The target is a phage tail assembly chaperone from Clostridioides mangenotii, possibly just one domain of it.

Target sequence: MAELIKESIEVVEEELKDEQKVTKDQCKNIVDFLLKFDAKQLKTPKGTHKMYCANLGAELELEIKGVDPEKLDNIKMNAMEMKKGDVKNIRMFDMKAETIIASCDVFTNATYQTNFEVYTPEDLLKKLLRPGEIDELYAAINKLMGFDTEDEEDKVKEVKN

Starting minibinder sequence: MSEERVREIALKQFELMFRDDGDDDGAEKLFEALVRNASEMSLSDVISFLRIFGKMLRRRRRR

Computed backbone of the complex, before any changes:
């Protein structure tokens, strides 16, 4: 009786270790984890975002995906308007638009661009979405990628302390 | 984000990142741009711009 209970506990503990082992092994031995991980199992976050699009008079269900971190950095770097090493401005629309275009294939579709009489993904984005809807979609993409979209002053202080 | 919170975060990050910096003019310009756009930024956006600019400054000093 006690031996069977002990075996049952050990099986449950091993299953929990296996489910958490991927994340805990990342913390303990990153090198061994990286060498054993099957690259075909790499996942890009994917999701859908439902939003009302006033210019279309309809609710759309938009497929969104995570954006490569290096591409995100390039998008933000390109949005900084530089003059002689100084930041003169941040082109916030360009940053949000390029992030959306990288995440959402709808806007790169040439057939849709032609149907709406535009020739770039950015122009299609401008035609379909109002500024507040662009902000909503941008926030949904950030949430998909695990970025905080709220005021996180307390989290910033907590991490630094 | 409010402009006041962006200002507070940017000042703390600039002090930590640029303590030995003799030229704060470039950092001050970024700070002003962040504040102007605070209502359109998340915390992660602010942190990302500060991090990216910090990389740019380190490259500039090495030249």
């Amino acid at each position: 009786m006690a031996e069977l209970i002990k075996e049952s506990i050990e099986v449950v503990e091993e299953e929990l270790k296996d489910e958490q082992k991927v994340t805990k092994d990342q913390c303990k031995n990153i090198v061994d984890f990286l060498l054993k991980f099957d690259a075909k199992q790499l996942k890009t976050p994917k999701g859908t975002h439902k939003m009302y699009c006033a210019n279309l008079g309809a609710e759309l269900e938009l497929e969104i995906k995570g954006v490569d971190p290096e591409k995100l950095d390039n998008i933000k770097m390109n949005a900084m308007e530089m003059k002689k090493g100084d930041v003169k401005n941040i082109r916030m629309f360009d940053m949000k638009a390029e992030t959306i275009i990288a995440s959402c294939d709808v806007f790169t579709n040439a057939t849709y661009q032609t149907n709406f009489e535009v020739y770039t993904p950015e122009d299609l984005l401008k035609k379909l979405l109002r500024p507040g809807e662009i902000d909503e979609l941008y926030a949904a993409i950030n949430k998909l990628m695990g970025f905080d979209t709220e005021d996180e002053e307390d989290k910033v202080k907590e991490v630094k302390n | 984000m409010s402009e006041e919170r962006v200002r507070e975060i940017a000042l703390k990050q600039f002090e930590l990142m640029f303590r030995d910096d003799g030229d704060d003019d470039g950092a001050e310009k970024l700070f002003e741009a962040l504040v102007r756009n605070a209502s359109e930024m998340s915390l992660s956006d602010v942190i990302s711009f500060l991090r990216i600019f910090g990389k740019m400054l380190r490259r500039r000093r090495r030249r």

All structures and effects on binding described here come from computation, not experiment.

## Trial 1: Leu30 and Ile52

Q: In the binder, Leu30 (helix 2) rests against the target's Val87, and Ile52 (helix 3) against its Asp73, Lys76, Met77 and Met80. What happens with phenylalanine in place of Leu30 and leucine in place of Ile52?

A: The pair is predicted to be beneficial and becomes the baseline. Phe30 reaches both Val87 and Met80, Leu52 gives up only Met80, and binder Lys29 gains a salt bridge to target Asp86. The larger ring may cover this hydrophobic patch better, though neither substitution is tested alone.

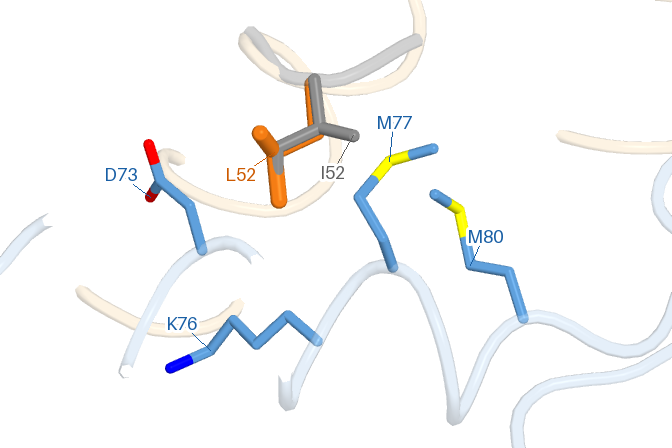
Leucine in place of Ile52, old binder overlaid on the new pose, near target Asp73, Lys76, Met77 and Met80 (old side chain gray, new orange, target blue). Dashes in these pictures mark polar contacts in a single prediction; the text goes by what most predictions agree on, which may be fewer bonds.

## Trial 2: Ala33 and Arg51

Q: Binder Ala33 touches the target's Asn89 and Ile90, while Arg51 forms a salt bridge with target Asp73. How does the design fare with isoleucine in place of Ala33 and proline in place of Arg51?

A: This is predicted to be strongly deleterious. Ile33 adds target Val87 and Lys88, but the Asp73 bridge disappears and packing loosens elsewhere. Proline probably distorts helix 3, although isoleucine may share the blame.

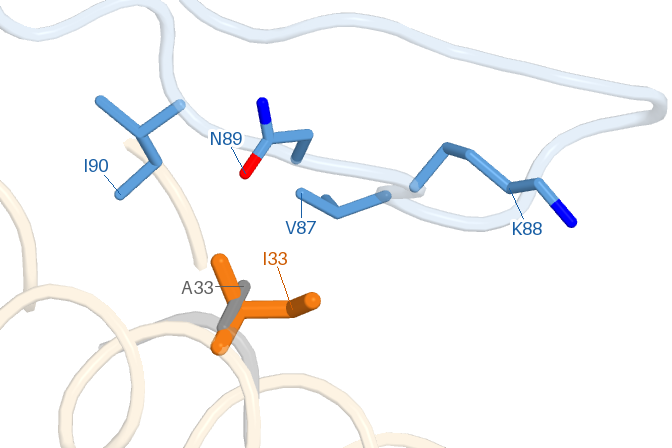
Isoleucine in place of Ala33, with target Val87, Lys88, Asn89 and Ile90.

## Trial 3: Glu40

Q: Binder Glu40 lies against target Met92 and holds target Lys96 through a salt bridge and a backbone hydrogen bond. What does glutamine in place of Glu40 do?

A: The predicted effect is neutral, and the baseline stays. Gln40 keeps everything but the salt bridge, suggesting that the charge adds little.

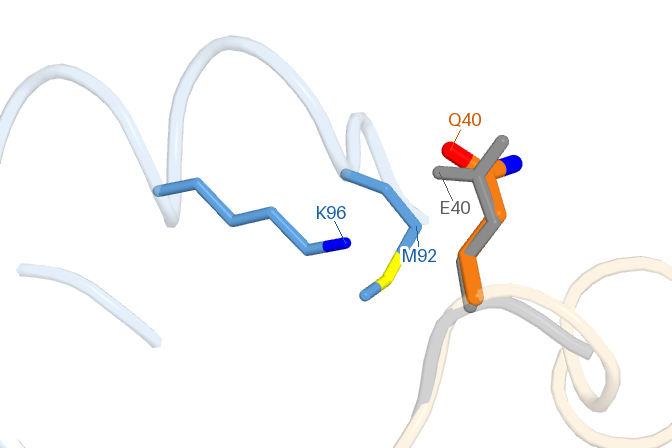
Glutamine in place of Glu40, with target Met92 and Lys96.

## Trial 4: Phe49 and Arg58

Q: In binder helix 3, Phe49 nestles among the target's Lys76, Met80 and Ile90, and Arg58 has no stable target contact. What about tryptophan in place of Phe49 and asparagine in place of Arg58?

A: Together they are predicted to be strongly deleterious. Trp49 adds target Met95 and Asn58 stays unengaged. Despite some gains elsewhere, binder Phe30, Met41 and Asp45 lose their packing with target Met80, Ile90 and Lys76, respectively. The bulky ring may wedge the surfaces apart, or asparagine may weaken the helix.

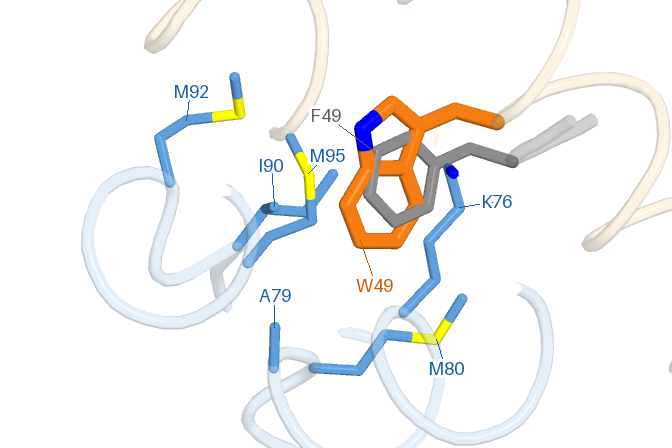
Tryptophan in place of Phe49, with target residues including Lys76, Met80, Ile90 and Met95.

## Trial 5: Leu43

Q: Leu43, early in binder helix 3, only grazes target Glu150. What comes of arginine in place of Leu43?

A: It is predicted to be neutral and is not kept. The pose shifts, and Arg43 merely brushes target Asp148. Positive charge might suit this acidic stretch, but no steady salt bridge forms.

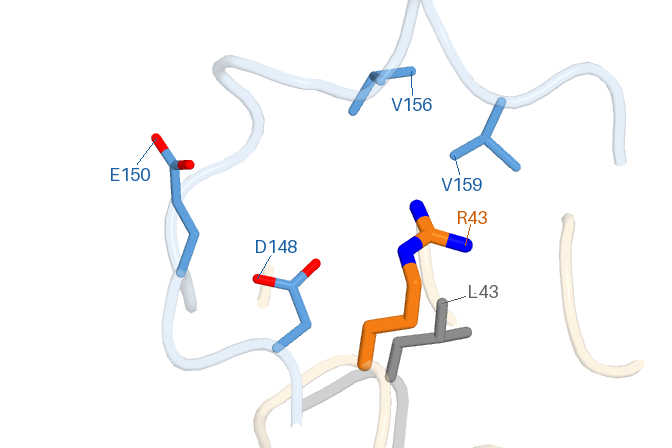
Arginine in place of Leu43, with target Asp148, Glu150, Val156 and Val159.

## Trial 6: Lys29 and Ile47

Q: Binder Lys29 leans on target Asp86 and forms a salt bridge with it, whereas Ile47 has no lasting target contact. What follows from alanine in place of Lys29 and leucine in place of Ile47?

A: The prediction is neutral, so the baseline holds. Ala29 only skims target Asp86, Val87 and Lys88, and Leu47 remains unengaged. The bridge appears dispensable, perhaps because water competes for it.

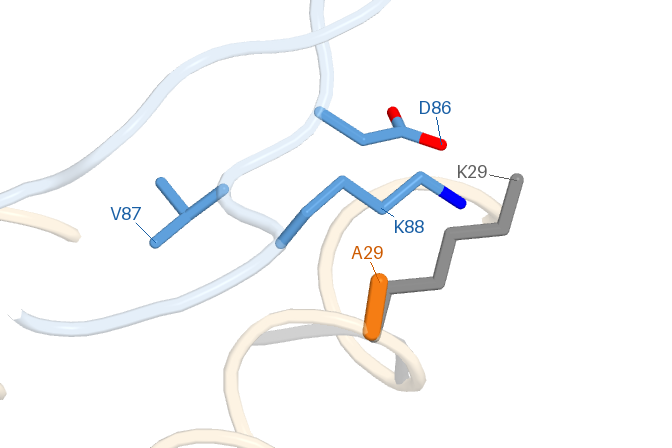
Alanine in place of Lys29, with target Asp86, Val87 and Lys88.

## Trial 7: Phe31

Q: Phe31, in binder helix 2, makes no steady contact with the target. What is the effect of threonine in place of Phe31?

A: This substitution is predicted to be beneficial and joins the baseline. Thr31 has no steady target contact either, so contacts do not explain the gain. It may alter how the binder's own helices fit together.

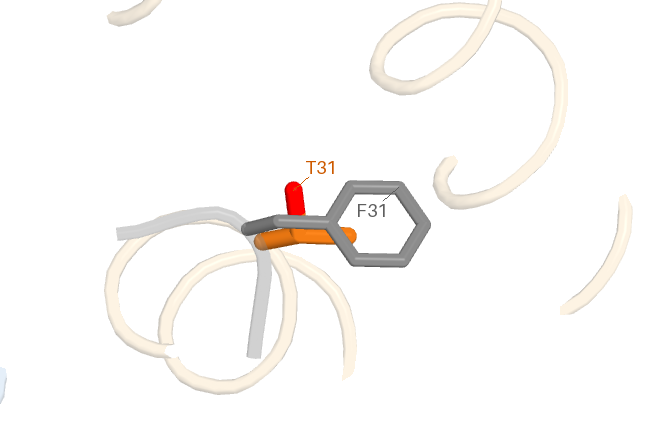
Threonine in place of Phe31, with no target residue close enough to draw.

## Trial 8: Phe30, Ser42, Leu43 and Arg60

Q: Binder Phe30 touches target Val87, the loop residue Ser42 meets target Thr149, Leu43 grazes target Glu152, and Arg60 hydrogen-bonds to the backbone of target Gly85. What happens with serine in place of Phe30, aspartate in place of Ser42, arginine in place of Leu43 and lysine in place of Arg60?

A: The set is predicted to be strongly deleterious, and the binder can no longer be placed reliably. Arg43 was tolerated alone. Likelier causes are the loss of Phe30's hydrophobic ring and a new negative charge beside the target's acidic stretch.

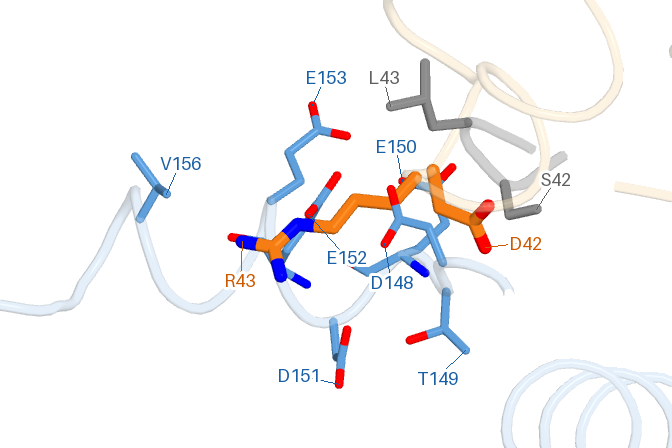
Arginine in place of Leu43 and aspartate in place of Ser42, overlaid on the baseline pose, near target residues including Asp148 through Glu153.

## Trial 9: Leu52

Q: Binder Leu52 sits against Asp73, Lys76 and Met77 on a target helix. How does phenylalanine in place of Leu52 fare?

A: On its own, it is predicted to be strongly deleterious. Phe52 keeps Met77 and reaches target Met80, but loses Asp73 and Lys76. A rigid aromatic ring seems to fit this helix surface less well than a smaller aliphatic side chain.

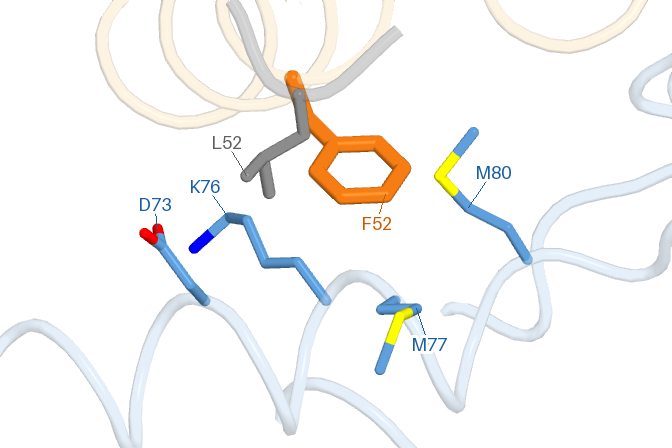
Phenylalanine in place of Leu52, with target Asp73, Lys76, Met77 and Met80.

## Trial 10: Gly54

Q: Gly54, in binder helix 3, has no regular contact with the target. Does alanine in place of Gly54 matter?

A: It is predicted to be neutral, and glycine stays. Ala54 is likewise unengaged, and alanine's greater helix propensity brings no evident benefit.

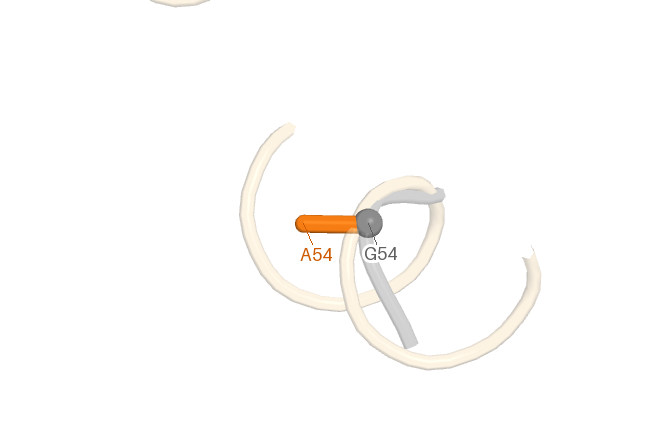
Alanine in place of Gly54, with no target residue within drawing range.

## Trial 11: Ala33, Leu34, Arg36 and Arg60

Q: Binder Ala33, Leu34 and Arg36 line the target strand from Lys88 to Ile90, Arg36 only lightly, and Arg60 bonds to target Gly85's backbone. What about isoleucine in place of Ala33, tyrosine in place of both Leu34 and Arg36, and lysine in place of Arg60?

A: A strongly deleterious effect is predicted. Ile33 spans target Val87 to Ile90 and Tyr34 keeps Ile90, but Tyr36 disengages and Lys60 touches Gly85 without the hydrogen bond. Added bulk may crowd the strand. Both variants with Ile33 fare poorly, yet neither isolates it.

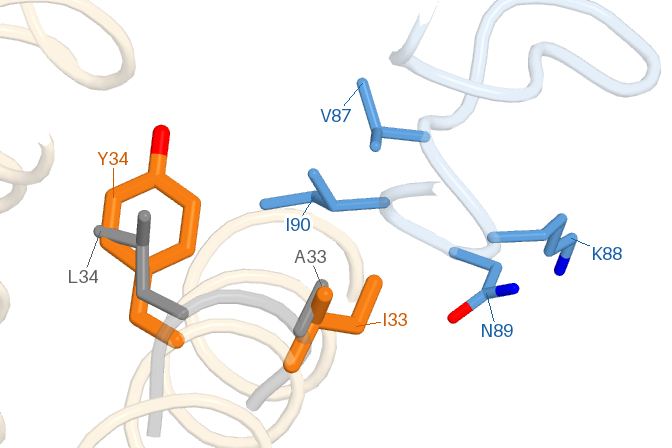
Isoleucine in place of Ala33 and tyrosine in place of Leu34, with target Val87 through Ile90.

## Trial 12: Gly26, Lys29, Arg36 and Leu52

Q: Binder Gly26 grazes target Asp86, Lys29 pairs with that aspartate, Arg36 brushes target Lys88 and Asn89, and Leu52 meets target Asp73, Lys76 and Met77. What results from phenylalanine in place of Gly26, glutamate in place of Lys29, tyrosine in place of Arg36 and tyrosine in place of Leu52?

A: These are predicted to be strongly deleterious, leaving no trustworthy binding arrangement. Tyr52 may repeat the poor aromatic fit of trial 9, and Glu29 could repel Asp86, but their effects cannot be separated from the others.

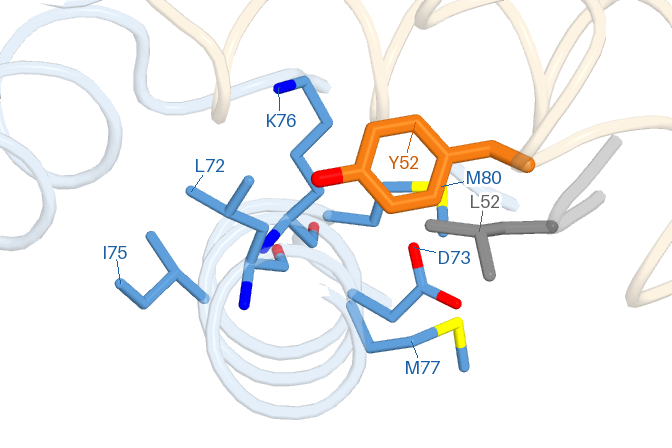
Tyrosine in place of Leu52, overlaid on the baseline pose, near target residues including Asp73, Lys76, Met77 and Met80.

## Trial 13: Phe49 and Arg60

Q: Binder Phe49 now contacts target Lys76, Met80, Ile90 and Met95, and Arg60 bonds to target Gly85's backbone. What do tyrosine in place of Phe49 and lysine in place of Arg60 do?

A: The pair is predicted to be neutral and is not retained. Tyr49 loses Met95 but hydrogen-bonds to the backbone of Lys76. Lys60 only grazes Gly85, and some packing elsewhere with target Val87 and Ile90 is lost. Gains and losses may cancel.

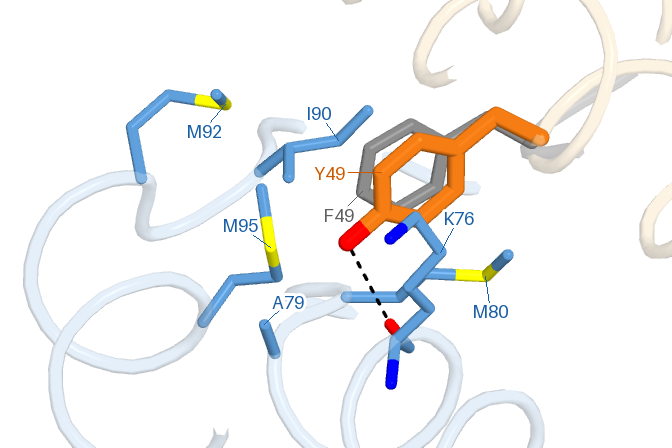
Tyrosine in place of Phe49, with target residues including Lys76, Met80, Ile90 and Met95.

## Trial 14: Ala33, Phe49, Leu57 and Arg62

Q: Binder Ala33 touches target Asn89 and Ile90, Phe49 has the same partners as before, and Leu57 and Arg62 have no steady ones. What happens with valine in place of Ala33, tyrosine in place of Phe49, valine in place of Leu57 and alanine in place of Arg62?

A: The combination is predicted to be beneficial, and all of it enters the baseline. Val33 adds target Lys88, Tyr49 again bonds to target Lys76's backbone, and Val57 and Ala62 stay unengaged. Binder Leu34 leaves target Ile90, and an unfavorable approach between binder Asp25 and target Asp86 disappears. Valine may fill the space along the strand without crowding it, but no single substitution can be credited.

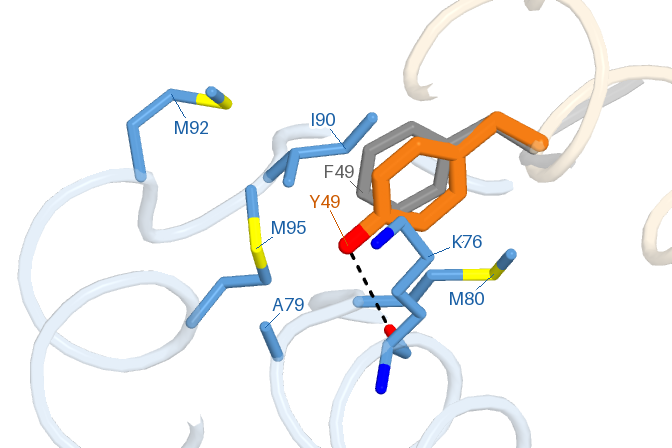
Tyrosine in place of Phe49, among target residues including Lys76, Ala79, Met80 and Ile90.

## Trial 15: Leu11, Lys29, Glu40 and Tyr49

Q: Binder Leu11 (helix 1) has no stable target contact, Lys29 pairs with target Asp86, Glu40 meets target Met92 and Lys96, and Tyr49 bonds to target Lys76's backbone. What about glutamate in place of Leu11, arginine in place of Lys29, glutamine in place of Glu40 and phenylalanine in place of Tyr49?

A: The net effect is predicted to be neutral, leaving the baseline unchanged. Glu11 stays unengaged, Arg29 preserves the bridge, and Gln40 adds a hydrogen bond to Lys96. Phe49 trades the backbone bond for contact with target Met95, suggesting that the hydroxyl is optional.

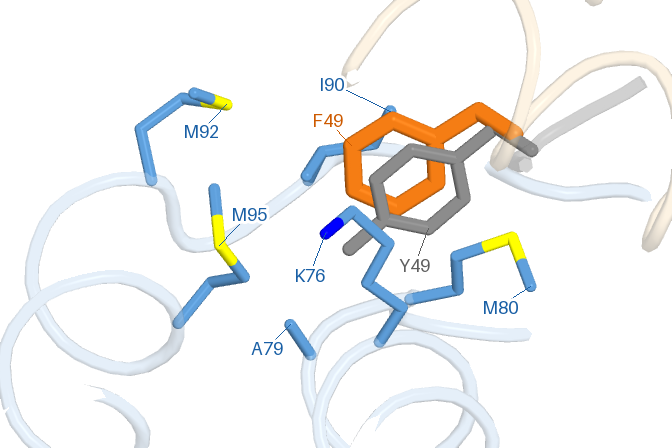
Phenylalanine in place of Tyr49, with target residues including Lys76, Met80, Ile90 and Met95.

## Trial 16: Glu40 and Met56

Q: Binder Glu40 touches target Met92 and has a backbone hydrogen bond with target Lys96, while Met56 lies among the target's Met77, Met80 and Met82. How do lysine in place of Glu40 and leucine in place of Met56 fare?

A: They are predicted to be neutral and are not kept. Lys40 retains the same contacts, which apparently do not depend on charge. Leu56 loses only Met82, so a shorter hydrophobic side chain seems adequate.

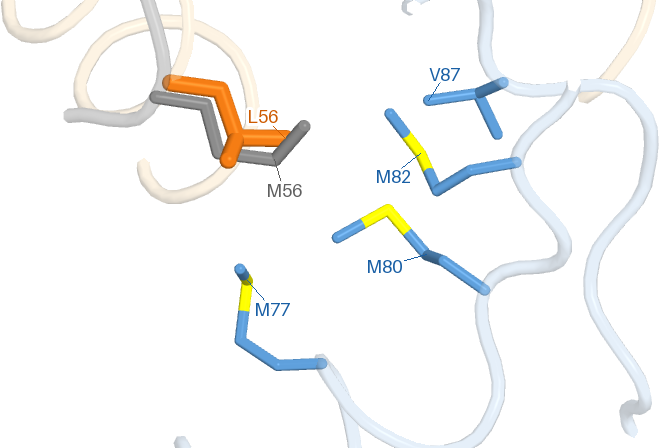
Leucine in place of Met56, with target Met77, Met80, Met82 and Val87.

## The resulting design

The best design comes from trial 14 and carries Phe30, Thr31, Val33, Tyr49, Leu52, Val57 and Ala62. It is predicted to bind far better than the starting minibinder, with a confidently modelled interface.

Final sequence: MSEERVREIALKQFELMFRDDGDDDGAEKFTEVLVRNASEMSLSDVISYLRLFGKMVRRRRAR

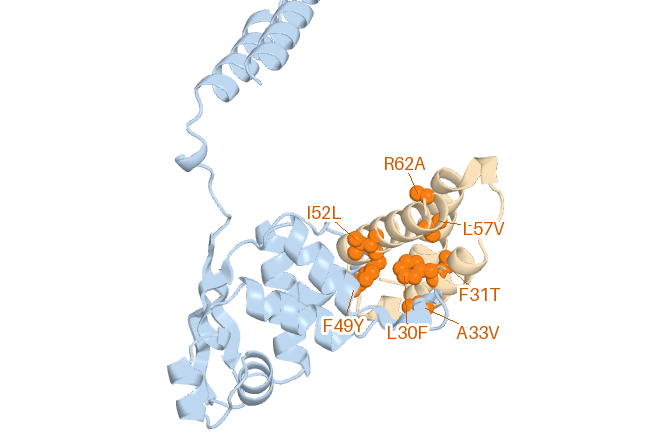
The final complex, target pale blue and binder pale orange, with side chains that differ from the start as orange spheres.

## What this target wants

The predictions favor binder helices 2 and 3 covering the target's Met77, Met80, Val87 and Ile90 with closely fitted hydrophobic side chains. On the binder, that means phenylalanine at 30, valine at 33, phenylalanine or tyrosine at 49, leucine at 52, and methionine or leucine at 56. Away from the interface, threonine is favored over phenylalanine at 31.

Around this core, binder Asp45 engages target Lys76 and Tyr138, Arg51 pairs with target Asp73, and Arg36 and Arg60 bond to the target's backbone. These contacts persist in the best design, though none is tested alone. Charge appears optional at binder positions 29 and 40.

The clearest thing to avoid is an aromatic ring at 52. With less certainty, since they appear only in combinations, the predictions also disfavor proline at 51, tryptophan at 49, serine at 30, extra bulk along the target strand, and acidic residues facing the target's Asp86 or its acidic stretch from Asp148 onward.